A binder for this site has to cover exposed nonpolar side chains while accommodating the acids and bases scattered around them, on a surface built from both helix and strand. The target is a bacterial DUF1330 domain-containing protein, and the binder is a helical miniprotein of 91 residues. Every structure and binding effect described here is a computational prediction, not a measurement.

Target sequence: MPAYIVASGRIDDQDRFNVYMKGVADTMEPFGGKPLAVEDSAEVLEGHPPYPRVVVVEFPTMDDAKNWYHSNDYQAVLGHRLASSEHVLYVMNGFGPSE

Starting binder: MTRRQRRLLRRIRREHREALAFLEGLEERMREAGGGAAEELEIIHDWQLRWAKHNFRRLRRRAAEVGVDPEIVEEALREFDEHAEEVERRR

Predicted structure:
Amino acid sequence: MPAYIVASGRIDDQDRFNVYMKGVADTMEPFGGKPLAVEDSAEVLEGHPPYPRVVVVEFPTMDDAKNWYHSNDYQAVLGHRLASSEHVLYVMNGFGPSE
Amino acid sequence: MTRRQRRLLRRIRREHREALAFLEGLEERMREAGGGAAEELEIIHDWQLRWAKHNFRRLRRRAAEVGVDPEIVEEALREFDEHAEEVERRR
């Protein structure tokens, strides 16, 4: 079953955040991470979300998503995101077939 | 073709359509964006392109394993391959 990383946040330093973005794609390749959606300013339909940015990334399995997050390669670039932005991240199961 | 082979080929064609639609949508947004936001979209475009190349390499291997004619698979992926080559020449 596929898994989804869902992130929401605010970018405070776009140039430093783009260093993170360049690195993160390379870290996801061995785990099959696929970007599904990125909105810097998502349209709010209801409520008062704390952050404007929303990102959805799909992985083939929950293990792939968790192993990616905990990988040495991802953890090595994470500091750029933490220094340049504020995000919350979730991982969740999907319903579709894996692969 | 067997039923298993037809199922895989339908999956290849579906995922090919989806990959091209994703890249086209990103390219449209890139034309509208500026500055750091445009750079971020370029990074995501490269990521999507690389993901699709890896995925189709894997599907090609599966097609060979189950005996799908490689010429049929290459024609099914032709538009993506041409697009990817064009993007790489521009870099």

The binder's second helix supplies most of the starting interface, with some contacts from the first. Each trial mutates the current lead, initially the starting design, and is compared with it. Mutated residues always belong to the binder, and the partners they touch belong to the target.

Trial 1 combines Glu40 to Tyr, Trp47 to Leu and Gln48 to Trp. Glu40 forms a salt bridge with Arg53, close to the like-charged Asp40. Trp47 lies against Ala25, Met28, Pro35 and Val57 and hydrogen-bonds to the Gly33 backbone, while Gln48 grazes Lys34 and Pro35. Given these mutations, the model expects greatly diminished binding. No reliable pose emerges. Losing both a salt bridge and a broad aromatic contact could explain this, but the effects cannot be separated.

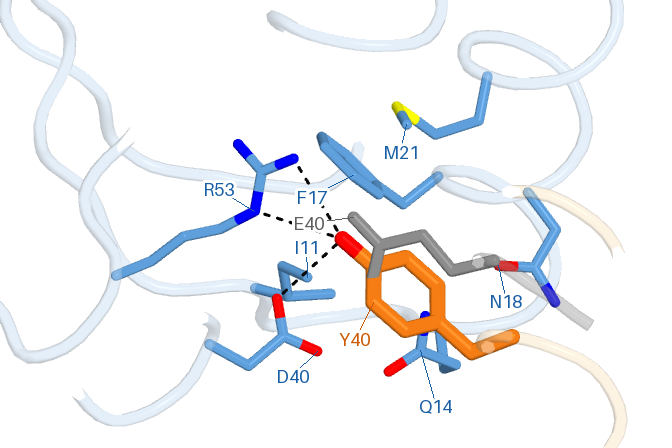
Glu40 to Tyr near target Gln14, Met21, Asp40 and Arg53, with the old side chain gray, the new one orange and target residues blue. Dashes in these pictures mark polar contacts in a single prediction; the text follows the consensus of the predictions, so the two can differ.

Trial 2 changes Ala37 to Glu, where the alanine just reaches Asp40. For this mutation, predicted binding is about steady, and the lead stays. The glutamate sits near Asp40, acid beside acid, perhaps with enough solvent exposure to soften the repulsion.

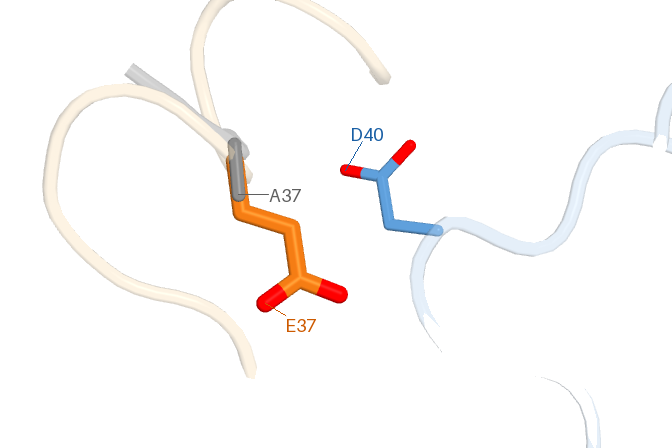
Ala37 to Glu beside target Asp40.

Trial 3 makes Glu40 to Arg, Ile44 to Glu and Gln48 to Tyr. Glu40 pairs with Arg53, Ile44 nestles among Met21, Pro35 and Val38, and Gln48 skims Lys34 and Pro35. After these changes, the binder shows a large predicted loss in affinity and cannot be placed with confidence. Arginine would face another arginine, and glutamate would bring a charge into nonpolar surroundings. Either could be costly.

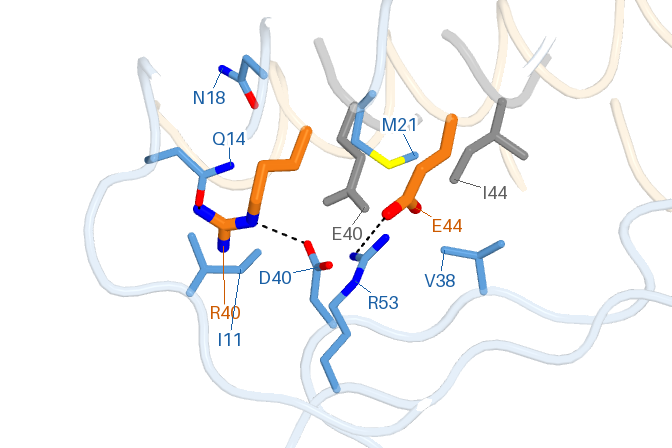
Glu40 to Arg and Ile44 to Glu near target Met21, Val38, Asp40 and Arg53.

Trial 4 tests Phe22 to Ile, on the first helix, where the ring rests against Leu36. Modelled binding by this variant trails that of the current lead. Ile22 makes no lasting contact, and a new hydrogen bond from binder Gln48 to the Pro35 backbone does not compensate. The shorter, branched side chain probably cannot span the gap.

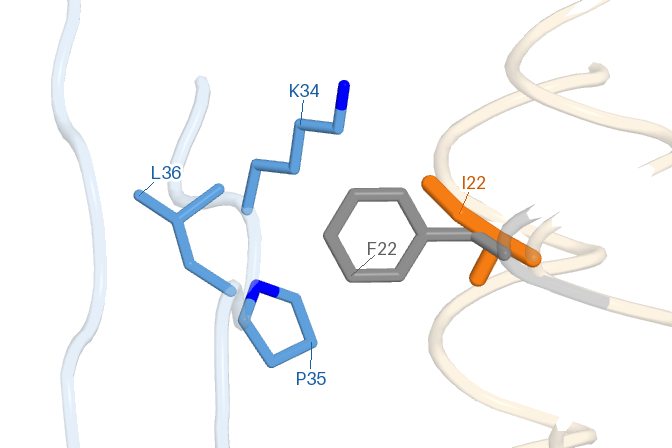
Phe22 to Ile beside target Lys34, Pro35 and Leu36.

Trial 5 brings together Arg11 to Asn, Arg29 to Phe and Ile44 to Leu. Arg11 touches Glu99, Arg29 binds the Val38 backbone and the side chain of Glu39, and Ile44 contacts Met21, Pro35 and Val38. Placed in the current lead, these mutations shift predicted binding unfavorably. The pose is uncertain, so any reason is tentative: phenylalanine cannot supply the arginine's polar bonds, and leucine may fit differently from isoleucine.

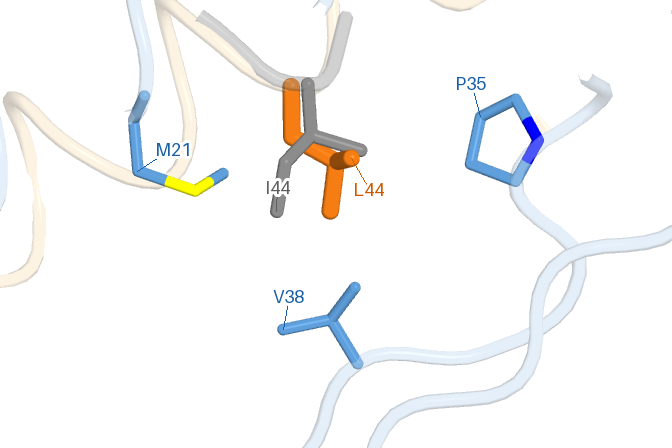
Ile44 to Leu among target Met21, Pro35 and Val38.

Trial 6 pairs Glu40 to Leu with Arg50 to Asn. Glu40 has its salt bridge to Arg53, and Arg50 bridges to Asp26 and Glu29. Given this pair, the model expects much weaker binding and finds no convincing arrangement of the complex. Both replacements are neutral, so the loss of charge pairing at separate points along the helix is a likely cause.

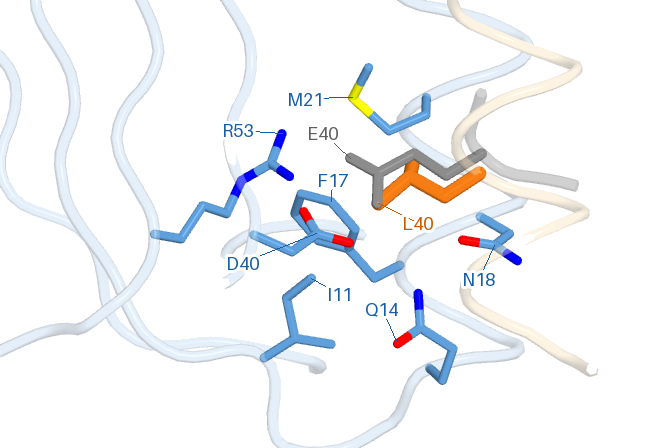
Glu40 to Leu near target Phe17, Met21, Asp40 and Arg53.

Trial 7 alters the same salt-bridging residues, with Glu40 to Lys and Arg50 to Tyr. For this variant, computed binding is far lower, again without a dependable pose. Lysine might suit Asp40 but would repel Arg53, and tyrosine offers no positive charge to Asp26 and Glu29. Which position matters more remains open.

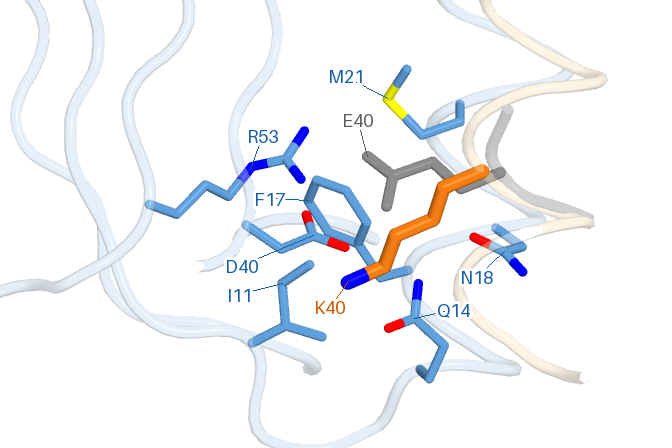
Glu40 to Lys, overlaid on the earlier design's pose, near target Asp40 and Arg53.

Trial 8 introduces Arg29 to Glu, Glu39 to Asp and Arg58 to Asn. Arg29 engages the Val38 backbone and target Glu39. The binder's own Glu39 touches Asn18 and pairs with Lys22, near Asp15, while Arg58 has no regular partner. After these mutations, predicted affinity falls relative to the current lead. Glu29 and Asn58 make no persistent contact, and Asp39 only brushes Asn18. Reversing the charge at position 29 is a plausible cause, though it is not tested alone.

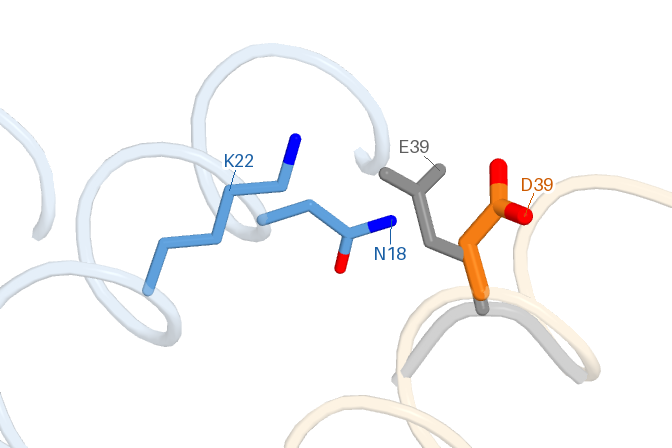
Glu39 to Asp beside target Asn18 and Lys22.

Trial 9 changes only Glu39 to Lys, at the residue that touches Asn18 and lies between Lys22 and Asp15. Predicted binding by this variant resembles that of the current lead, which is retained. Lysine keeps just a light contact with Asn18. The salt bridge to Lys22 evidently adds little overall, perhaps because repulsion from Asp15 offsets it. This also makes position 39 a less likely culprit in trial 8.

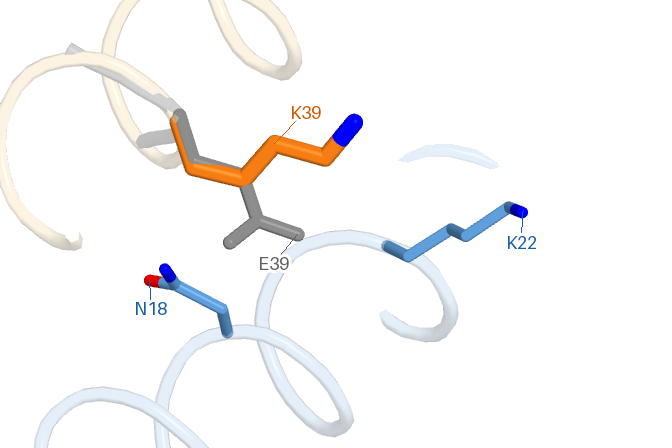
Glu39 to Lys beside target Asn18 and Lys22.

Trial 10 combines Glu40 to Ser, Trp51 to Asn and Arg58 to Met. Glu40 pairs with Arg53, Trp51 leans on Lys34 and hydrogen-bonds to the Gly32 backbone, and Arg58 is unengaged. Together they move modelled binding downward. Ser40 makes only glancing contacts, Asn51 bonds to the Gly33 backbone instead, and Met58 finds no partner. Binder Glu39 is no longer close to Asp15, but the lost salt bridge and aromatic surface probably outweigh that relief.

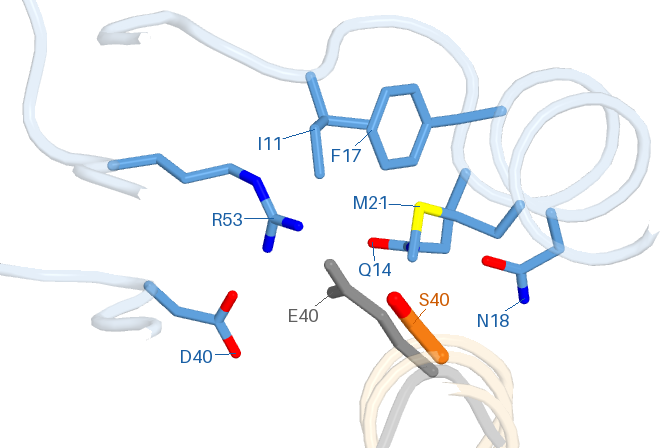
Glu40 to Ser near target Gln14, Phe17, Asn18, Met21 and Arg53.

Trial 11 makes Leu23 to Met, Ala37 to Glu and His54 to Arg. Ala37 grazes Asp40, and the other two have no consistent target contact. Given these mutations, the model expects improved binding, and all three pass into the new lead. Arg54 lies against Glu29 and forms a salt bridge with it, Glu37 sits near Asp40, and Met23 stays off the interface. Since Glu37 alone made little difference, the long, positive arginine is the likeliest contributor, although a role for Met23 cannot be excluded.

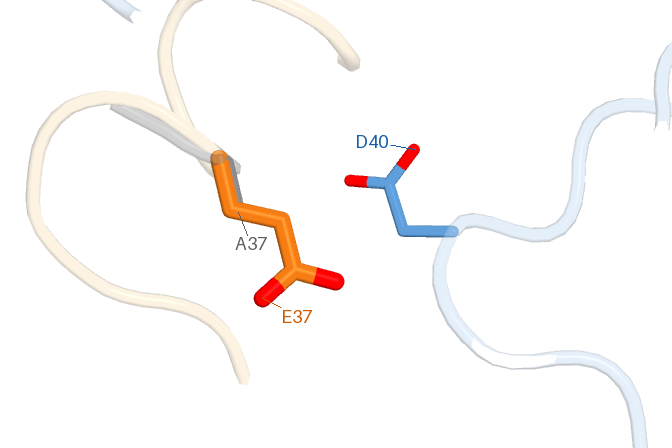
Ala37 to Glu next to target Asp40.

Trial 12 pairs Gly25 to Asn with Gln48 to Met. Gly25 has no steady partner, and Gln48 lightly touches Lys34 and Pro35. For this pair, predicted binding is higher, and both are carried forward. Met48 settles against Lys34 and Pro35, while binder Glu40 gains contact with Phe17 and Trp47 with Gly33. Methionine should suit the proline ring and the lysine's hydrocarbon stem. Asn25 stays clear of the target, but replacing glycine might steady the helix, so the credit cannot be assigned.

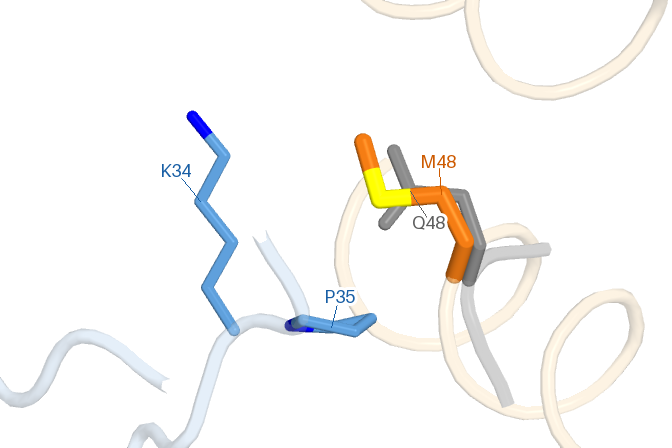
Gln48 to Met beside target Lys34 and Pro35.

Trial 13 tries Arg11 to Ile, Glu15 to Arg and Glu40 to Gln. Arg11 skims Glu99, and Glu15 is unengaged. Glu40 by now hydrogen-bonds to Gln14 and touches Phe17 and Met21, besides pairing with Arg53 near Asp40. After these changes, the binder shows a computed loss in affinity. Ile11 loses contact, though Arg15 makes a salt bridge to Glu99. Gln40 hydrogen-bonds to Asp40 and Arg53, and the backbone bond from binder Gly36 to Asn18 disappears. Neutral hydrogen bonds may be a poor substitute for the glutamate's charge pairing.

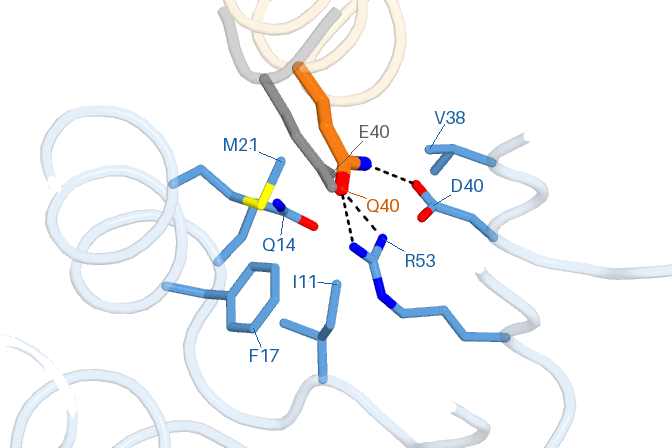
Glu40 to Gln near target Gln14, Phe17, Asp40 and Arg53.

Trial 14 changes Arg11 to His, where the arginine has only a faint contact with Glu99. Modelled binding by this variant is much like that of the current lead, so Arg11 stays. Histidine makes no regular contact, which suggests that this peripheral interaction is dispensable and points further toward position 40 in trial 13.

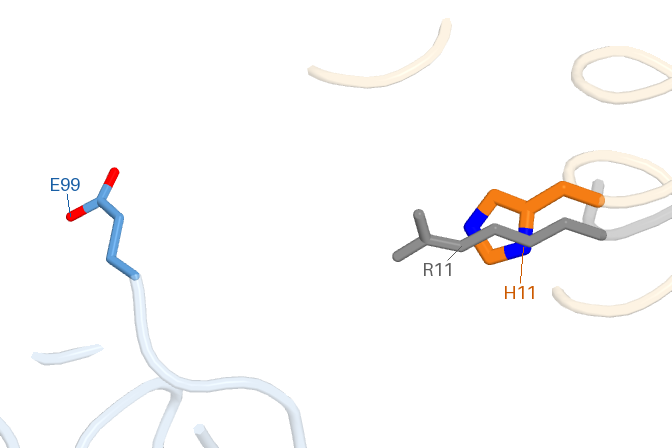
Arg11 to His near target Glu99.

Trial 15 tests Ile44 to Phe, in the patch formed by Met21, Pro35 and Val38. Placed in the current lead, it shifts predicted binding favorably and is kept. The ring retains those partners and also reaches Val55, apparently filling nonpolar space that isoleucine leaves open. The gain comes despite binder Glu40 losing contact with Met21 and Trp51 losing its bond to Gly32.

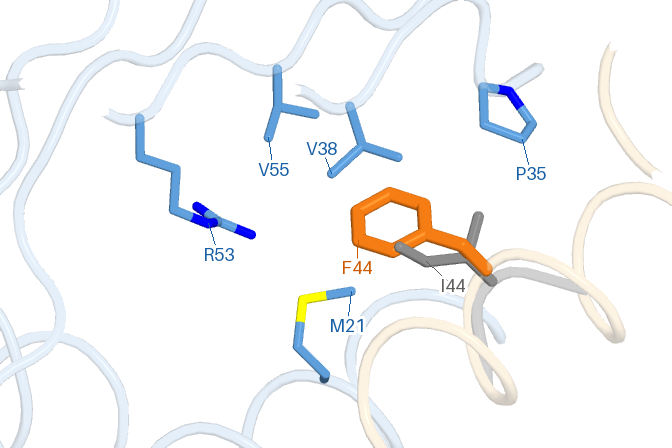
Ile44 to Phe among target Met21, Pro35, Val38 and Val55.

Trial 16 combines Phe22 to Leu with Glu39 to Thr. Phe22 covers Pro35 and Leu36, while Glu39 touches Asn18 and pairs with Lys22. Given these mutations, the model expects diminished binding. Leu22 loses contact, Thr39 only grazes Asn18, and binder Glu40 no longer bonds to Gln14. Binder Arg29 regains its salt bridge to target Glu39 and Trp51 its bond to Gly32, while Glu37 moves near Asp40. Because position 39 tolerated lysine and isoleucine at 22 was costly on its own, the missing ring is the likelier cause.

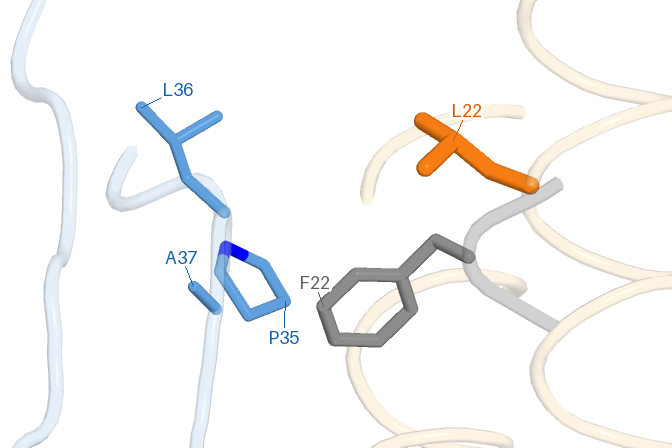
Phe22 to Leu beside target Pro35, Leu36 and Ala37.

The best design overall comes from trial 15 and carries Leu23 to Met, Gly25 to Asn, Ala37 to Glu, Ile44 to Phe, Gln48 to Met and His54 to Arg. Its interface is modelled with confidence, and it is predicted to bind far better than the starting design.

Final binder: MTRRQRRLLRRIRREHREALAFMENLEERMREAGGGEAEELEIFHDWMLRWAKRNFRRLRRRAAEVGVDPEIVEEALREFDEHAEEVERRR

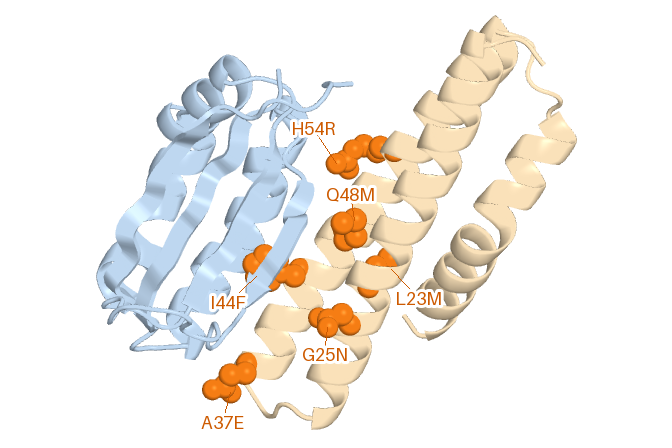
The final complex, with the target pale blue, the binder pale orange and side chains that differ from the start shown as orange spheres.

For this target, the predictions favor large nonpolar side chains gathered around its Pro35. The clearest evidence is for phenylalanine at binder position 44, reaching Met21 and Val55, and at 22, reaching Leu36. Ile43, Trp47, Met48 and Trp51 extend this surface in the model, though none is tested alone.

Around that core, the predictions favor complementary charges: glutamate at binder position 40 facing Arg53, arginines at 50 and 54 facing Asp26 and Glu29, and arginine at 29 bonding to the Val38 backbone. Every variant lacking Glu40 is predicted to bind worse, although each carries other mutations too. Binder positions 11, 37 and 39 appear more forgiving. The changes to avoid, on this computed evidence, are trading the ring at 22 for an aliphatic side chain and, less certainly, shrinking the tryptophans, placing a charge at 44, or neutralizing or reversing the charges at 29, 40 and 50.